# Side-chain changes in a minibinder against a Bacteroidota lipocalin-like protein

The site on this lipocalin-like protein from Bacteroidota posed a problem of mixed chemistry. Acidic and basic side chains lay close together, among aromatic rings, a proline-containing loop and exposed backbone. A binder had to cover the nonpolar patches while providing partners for the polar groups it buried.

Target sequence: MNRIYLISLIILLNISCNGFGPVDMSIETENFKISQDELLGKWKMDSFSYKYLSSFKNDSIIIEFKNDSTFILNTSSKLFDNKIDNTTVKGTWKIESFKREKSIILNFKDNISKELQIYKNDKDFQLWHFLSDPDSGERIRFLR

Starting binder, 88 residues: LVEREFTEDEEDRVDRALIRARRYLRNQNYDILSYRVLVDEERDAFLFIVKARYRSADDDDDDDDNVYIFFFYSRRNGRFRLLGEEPA

The two are predicted to dock like this:
Amino acid sequence: MNRIYLISLIILLNISCNGFGPVDMSIETENFKISQDELLGKWKMDSFSYKYLSSFKNDSIIIEFKNDSTFILNTSSKLFDNKIDNTTVKGTWKIESFKREKSIILNFKDNISKELQIYKNDKDFQLWHFLSDPDSGERIRFLR
Amino acid sequence: LVEREFTEDEEDRVDRALIRARRYLRNQNYDILSYRVLVDEERDAFLFIVKARYRSADDDDDDDDNVYIFFFYSRRNGRFRLLGEEPA
Repeated sequence: MNRIYLISLIILLNISCNGFGPVDMSIETENFKISQDELLGKWKMDSFSYKYLSSFKNDSIIIEFKNDSTFILNTSSKLFDNKIDNTTVKGTWKIESFKREKSIILNFKDNISKELQIYKNDKDFQLWHFLSDPDSGERIRFLR
Repeated sequence: LVEREFTEDEEDRVDRALIRARRYLRNQNYDILSYRVLVDEERDAFLFIVKARYRSADDDDDDDDNVYIFFFYSRRNGRFRLLGEEPA
């Protein structure tokens, strides 16, 4: 196989890894409106997410967004580092737009900040936190 | 490596890479202060030079925590990688 085919194959693999995992092509990354009111309430981490959070098994991980721009998480920000911490924490949240994509910014104590990318799946929204290297596509997901 | 205007296709690729870089850095507890994008014409690639500041648990506004963080995006293979960082 010449180098051109190898490069093309690598590009195709990267496209797949970069957000096309068993890909639902109906998931939108841009060109949708969303308000704070649409995000309010409880969101549960789905079963897919445990693939990347091996320390968590059968745990019900829930984040709740409130209309006063606070959130409650039934664990700590160590969740995003795959570390168990039996606590419940509060923080603040806001919606932020960048380059046509929308995110929830979670602010924790001690100047810790985490990002949930907002995606639209047909009729519902999904909240994704990307783990690891910027190229990995590894993520956890909050649904309701 | 040159700094030049981008075609529409290049701009789209740069924007997609910047989205990934920004969320990675936020999740690693950095604030982006500024960035530059340079073109490697020979490799058909983009180099991202990001000036960032680590957010410590301290409430100090400490400029001494500034770093340059480097990302590389190849259009040939579609790979987007963190290369490393240097003190500012």

All structures and binding effects described here were computed, not measured. Each variant was made from, and compared with, the working design, meaning the best design up to that point. Target residues are labelled as such, and all others belong to the binder.

## Variant 1

N27H/F80K/L82I ranked far lower than the starting design. In the helix, N27 had hydrogen-bonded with target K114 and E115, while F80 in strand 4 had rested against target P134, which L82 only grazed. No reliable pose emerged, but histidine may have fitted the polar contacts poorly, and lysine put a charge beside a nonpolar ring.

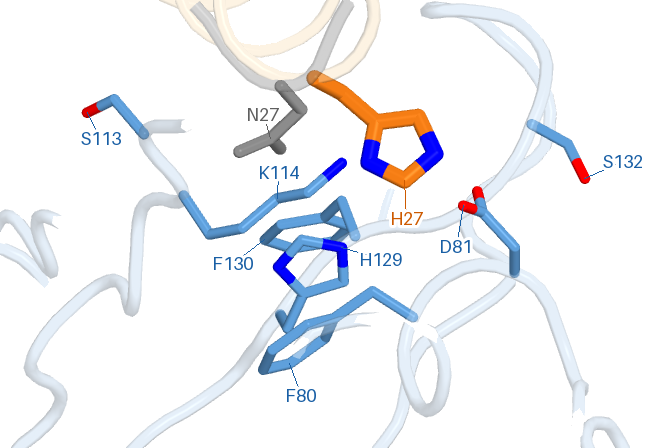
N27H on the earlier pose near target S113, K114 and H129, with the old side chain gray, the new one orange and target residues blue. These views use one predicted model apiece and draw its polar contacts as dashes; only those that persist from model to model count as bonds in the text.

## Variant 2

R22E/N29W/R55M was much less likely to bind, by the model. R22 had formed salt bridges with target E96 and E115, so glutamate probably turned attraction into repulsion. Loop residues N29 and R55 had bonded to the backbone of target S113 and N111, respectively. The new complex was too uncertain to interpret.

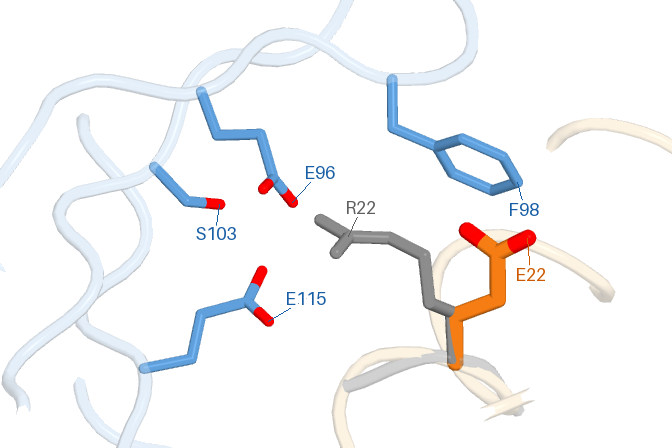
R22E on the earlier pose, with target E96, F98 and E115.

## Variant 3

N77P/L82F was predicted to bind worse. Neither position made substantial contact before or after. The binder shifted, however: N27 traded target E115 and H129 for the backbone of target F130, and F71 left target P134. Proline may have acted indirectly by constraining its loop.

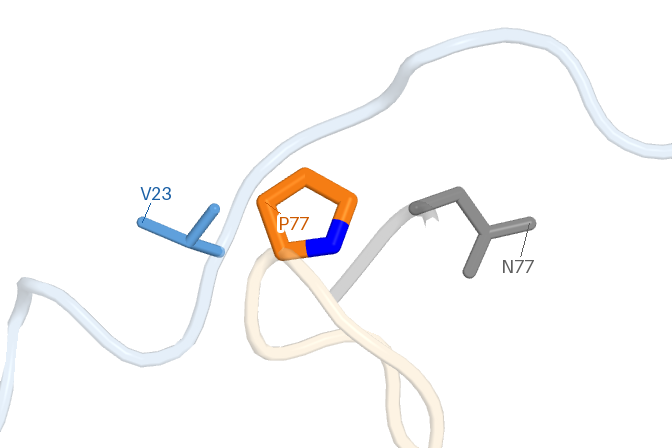
N77P and target V23, with the old binder overlaid on the new pose.

## Variant 4

R20S/R75W/R76F ranked lower. Shortening helix residue R20 removed its salt bridge to target D135, and F71 lost target P134 as the pose moved. Positions 75 and 76 had no lasting contact in either form, leaving the missing charge pair as a plausible cause.

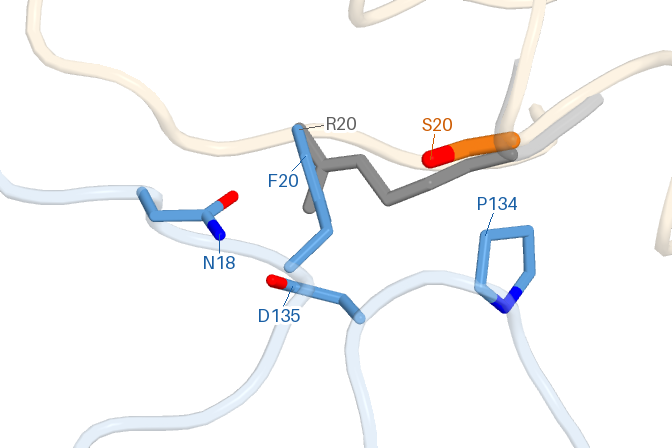
R20S with target P134 and D135.

## Variant 5

Predicted binding was far worse with N29Y/F80Y, which could not be placed confidently. Tyrosine may have been too bulky to reproduce the bond from N29 to the backbone of target S113. At position 80 it added a polar hydroxyl to a ring that had lain against target P134.

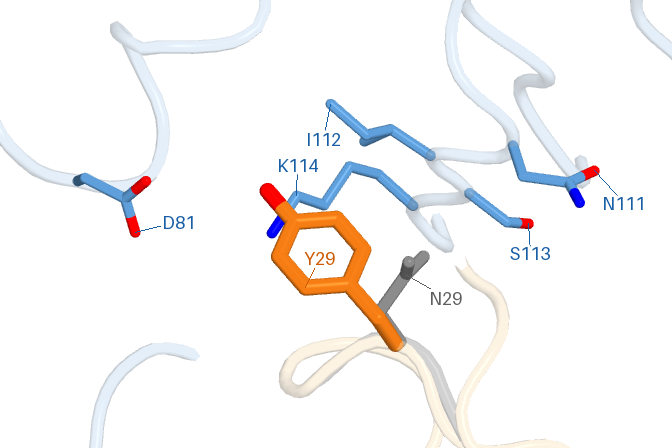
N29Y on the earlier pose, with target N111, I112 and S113.

## Variant 6

By the model, R76F/G78M was less likely to bind. Position 76 stayed off the interface, position 78 lost a marginal contact with target D135, and F71 parted from target P134. These small differences explained little, although glycine may have suited the backbone at the start of strand 4.

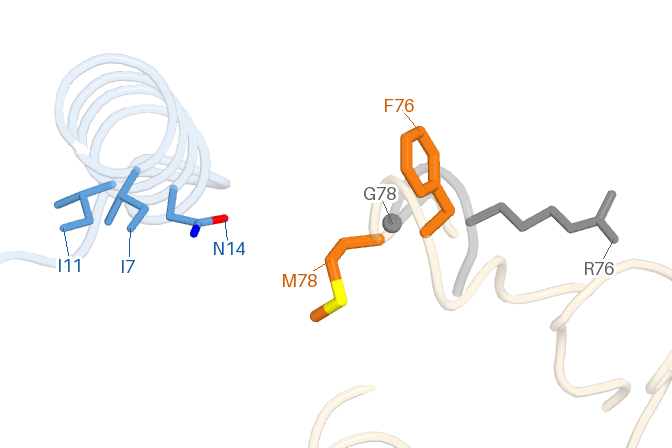
G78M and R76F with target I7, I11 and N14.

## Variant 7

L18Y/R23F/R55Y ranked far lower. Helix residues L18 and R23 had lain against target F98 and F130, respectively, and R55 had bonded to the backbone of target N111. Aromatic rings can pair well, but these may have been too rigid for the available space. No dependable pose was available to check this.

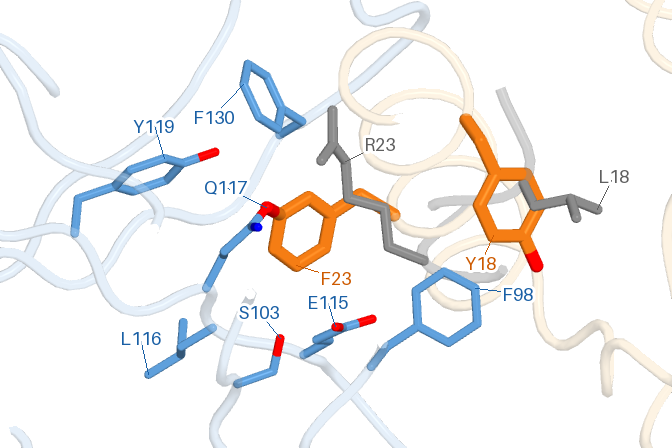
R23F and L18Y with target F98, Q117, Y119 and F130.

## Variant 8

L18I/R79M/F80K was predicted to bind worse. In a shifted pose, I18 kept target F98 and added target K99. M79 gave up the salt bridge to target D135 and settled against target P134, while K80 left that proline for target N18. The new contacts apparently did not repay the disruption along strand 4.

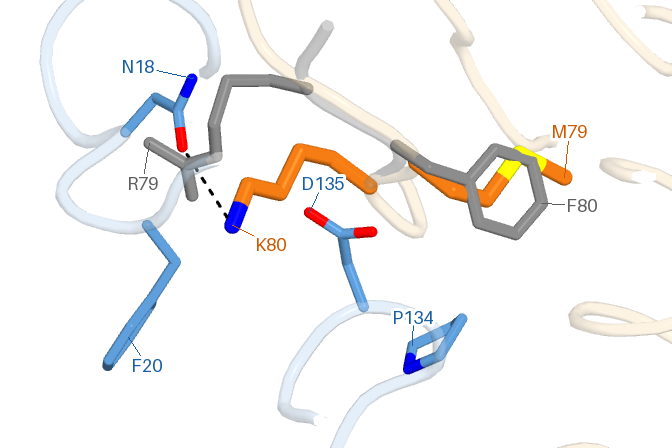
F80K and R79M with target N18, P134 and D135, the old binder overlaid on the new pose.

## Variant 9

With R22L/N77L, the model found binding much less likely and gave no trustworthy pose. Leucine could not retain the salt bridges from R22 to target E96 and E115, whereas N77 had no steady contact to lose. Together with variant 2, this suggested that position 22 needed its positive charge.

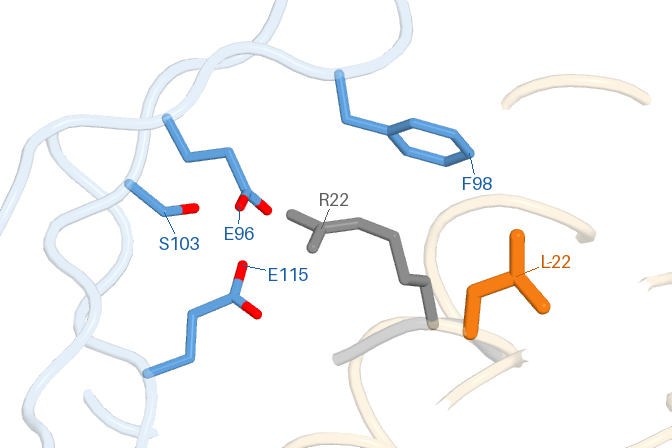
R22L on the earlier pose, with target E96, F98 and E115.

## Variant 10

R55Q/N77M ranked far lower, and its placement was uncertain. Only R55 had engaged the target. Glutamine can donate hydrogen bonds, but it is neutral and shorter than arginine, and may not have reached the backbone of target N111.

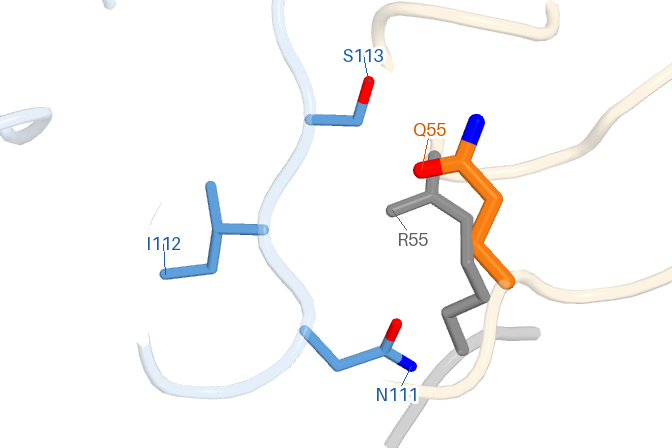
R55Q with target N111, I112 and S113.

## Variant 11

R55I/F80L was predicted to bind far worse. I55 lost the hydrogen bond to target N111 and scarcely reached that residue, and R26 lost its salt bridge to target E115. L80 stayed on target P134 and gained a backbone hydrogen bond to target D135, making position 55 the likelier source of the decline.

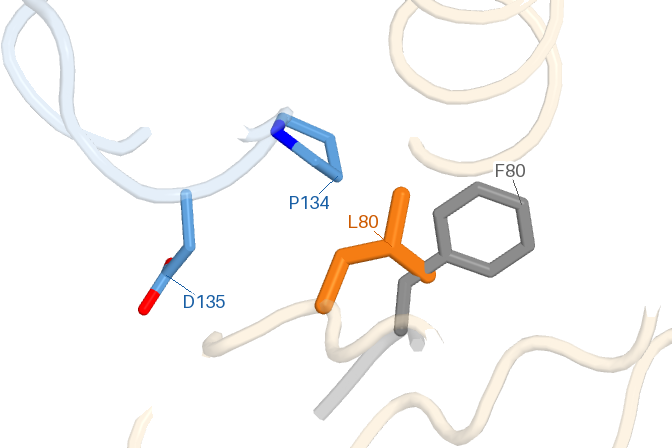
F80L with target P134 and D135.

## Variant 12

D15V/Y35W/R55I was much less likely to bind, by the model, and yielded no reliable complex. Valine removed the helix charge that had paired with target K99 and R100, while Y35 had only brushed target K99. Isoleucine again removed the side-chain donor for target N111, so either polar loss could have contributed.

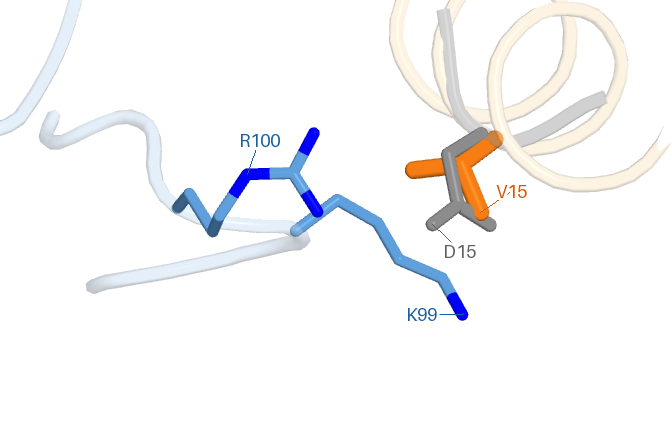
D15V on the earlier pose, with target K99 and R100.

## Variant 13

R20T/R55F ranked far lower. The arginines had held target D135 and the backbone of target N111, respectively. Threonine lacks the charge and phenylalanine the donors for those roles, a likely explanation that the uncertain pose could not confirm.

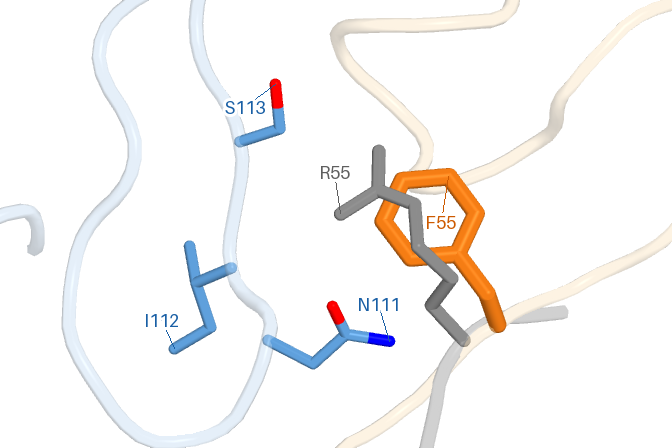
R55F with target N111, I112 and S113.

## Variant 14

For I19E/N77G, predicted binding was far worse. Like isoleucine, E19 lay against target F98, K99 and E101, and it added hydrogen bonds to the target backbone. Its carboxylate, however, sat near that of target E101, and repulsion may have outweighed those bonds. Position 77 remained out of contact, while a shift cost Y24 and F71 some packing.

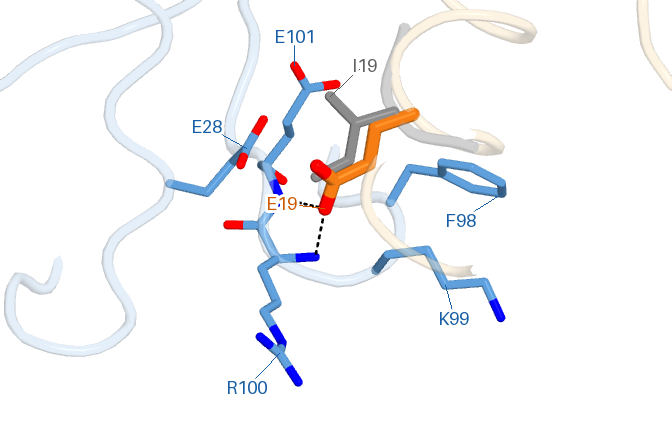
I19E with target F98, K99, R100 and E101, the old binder overlaid on the new pose.

## Variant 15

I19V/F71Y/F80V ranked higher and replaced the starting sequence as the working design. V19 kept the contacts of isoleucine with a smaller nonpolar group. In strand 3, Y71 moved from target P134 to target I7. V80 retained target P134 and formed a backbone-to-backbone hydrogen bond with target D135.

The shifted pose also brought L47 onto target I7, F72 onto target P134 and R23 into a hydrogen bond with target Q117, although R22 lost target E115. The broader nonpolar contact may explain the gain, but no single change could be credited.

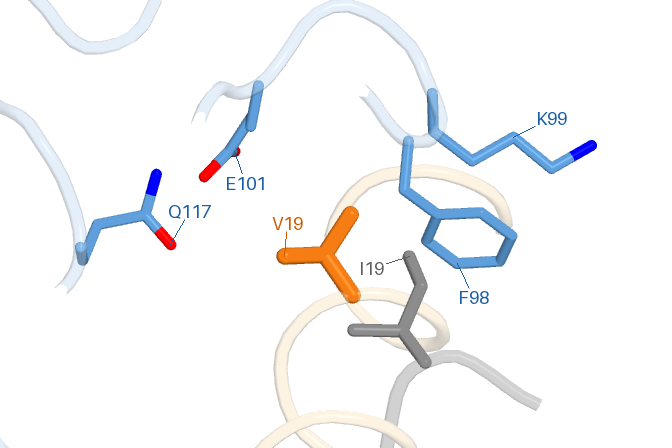
I19V with target F98, K99 and E101.

## Variant 16

N29Q/R79I was predicted to bind better than the new working design and was carried forward. Q29 kept the bond to the backbone of target S113 and exchanged one to target N111 for packing against target I112. I79 retained only target G19, giving up arginine's hydrogen bonds, its contact with target F20 and its salt bridge to target D135. L18 also left target F98. Given these losses, the contacts did not readily explain the gain, though glutamine's extra reach may have helped.

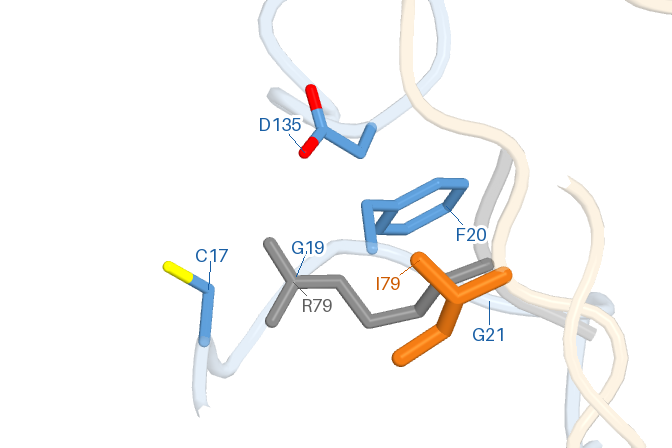
R79I with target G19, F20 and D135.

## The final design and what the predictions favored

The best design was variant 16, carrying I19V/N29Q/F71Y/R79I/F80V. It ranked higher than the start, and its interface was predicted with confidence.

Final sequence: LVEREFTEDEEDRVDRALVRARRYLRNQQYDILSYRVLVDEERDAFLFIVKARYRSADDDDDDDDNVYIFYFYSRRNGIVRLLGEEPA

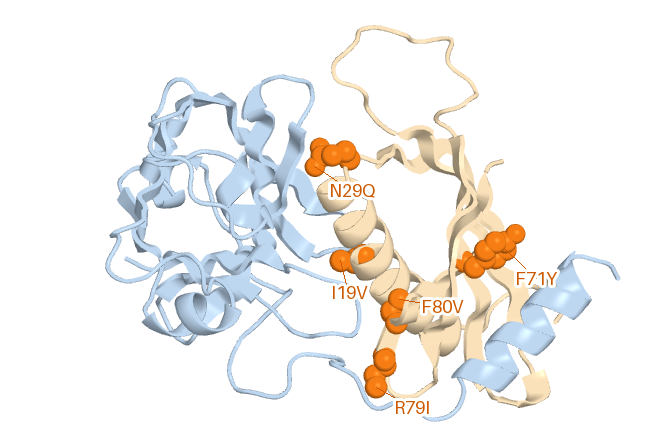
The final complex, with the target pale blue, the binder pale orange and side chains that differ from the start as orange spheres.

The predictions favored a helix with charges complementary to the target: acidic D12 and D15 facing target R100 and K99, and basic R22 and R26 facing the patch of target E96 and E115. A small nonpolar residue suited position 19 beside target F98, and R23 combined packing with hydrogen bonding. Along target N111 to E115, the favored partners were amides at positions 27 and 29 and arginine at 55. On the binder's sheet, the best combination placed tyrosine at 71 against target I7, and branched nonpolar residues at 79 and 80 against target G19 and P134.

Because every variant combined changes, these preferences remained inferences. The most consistent was to keep R55, since every variant lacking it ranked far lower. The predictions also argued against removing the charge at 15 or 22, shortening R20, or introducing an acid at 19, an aromatic ring at 29 or lysine at 80.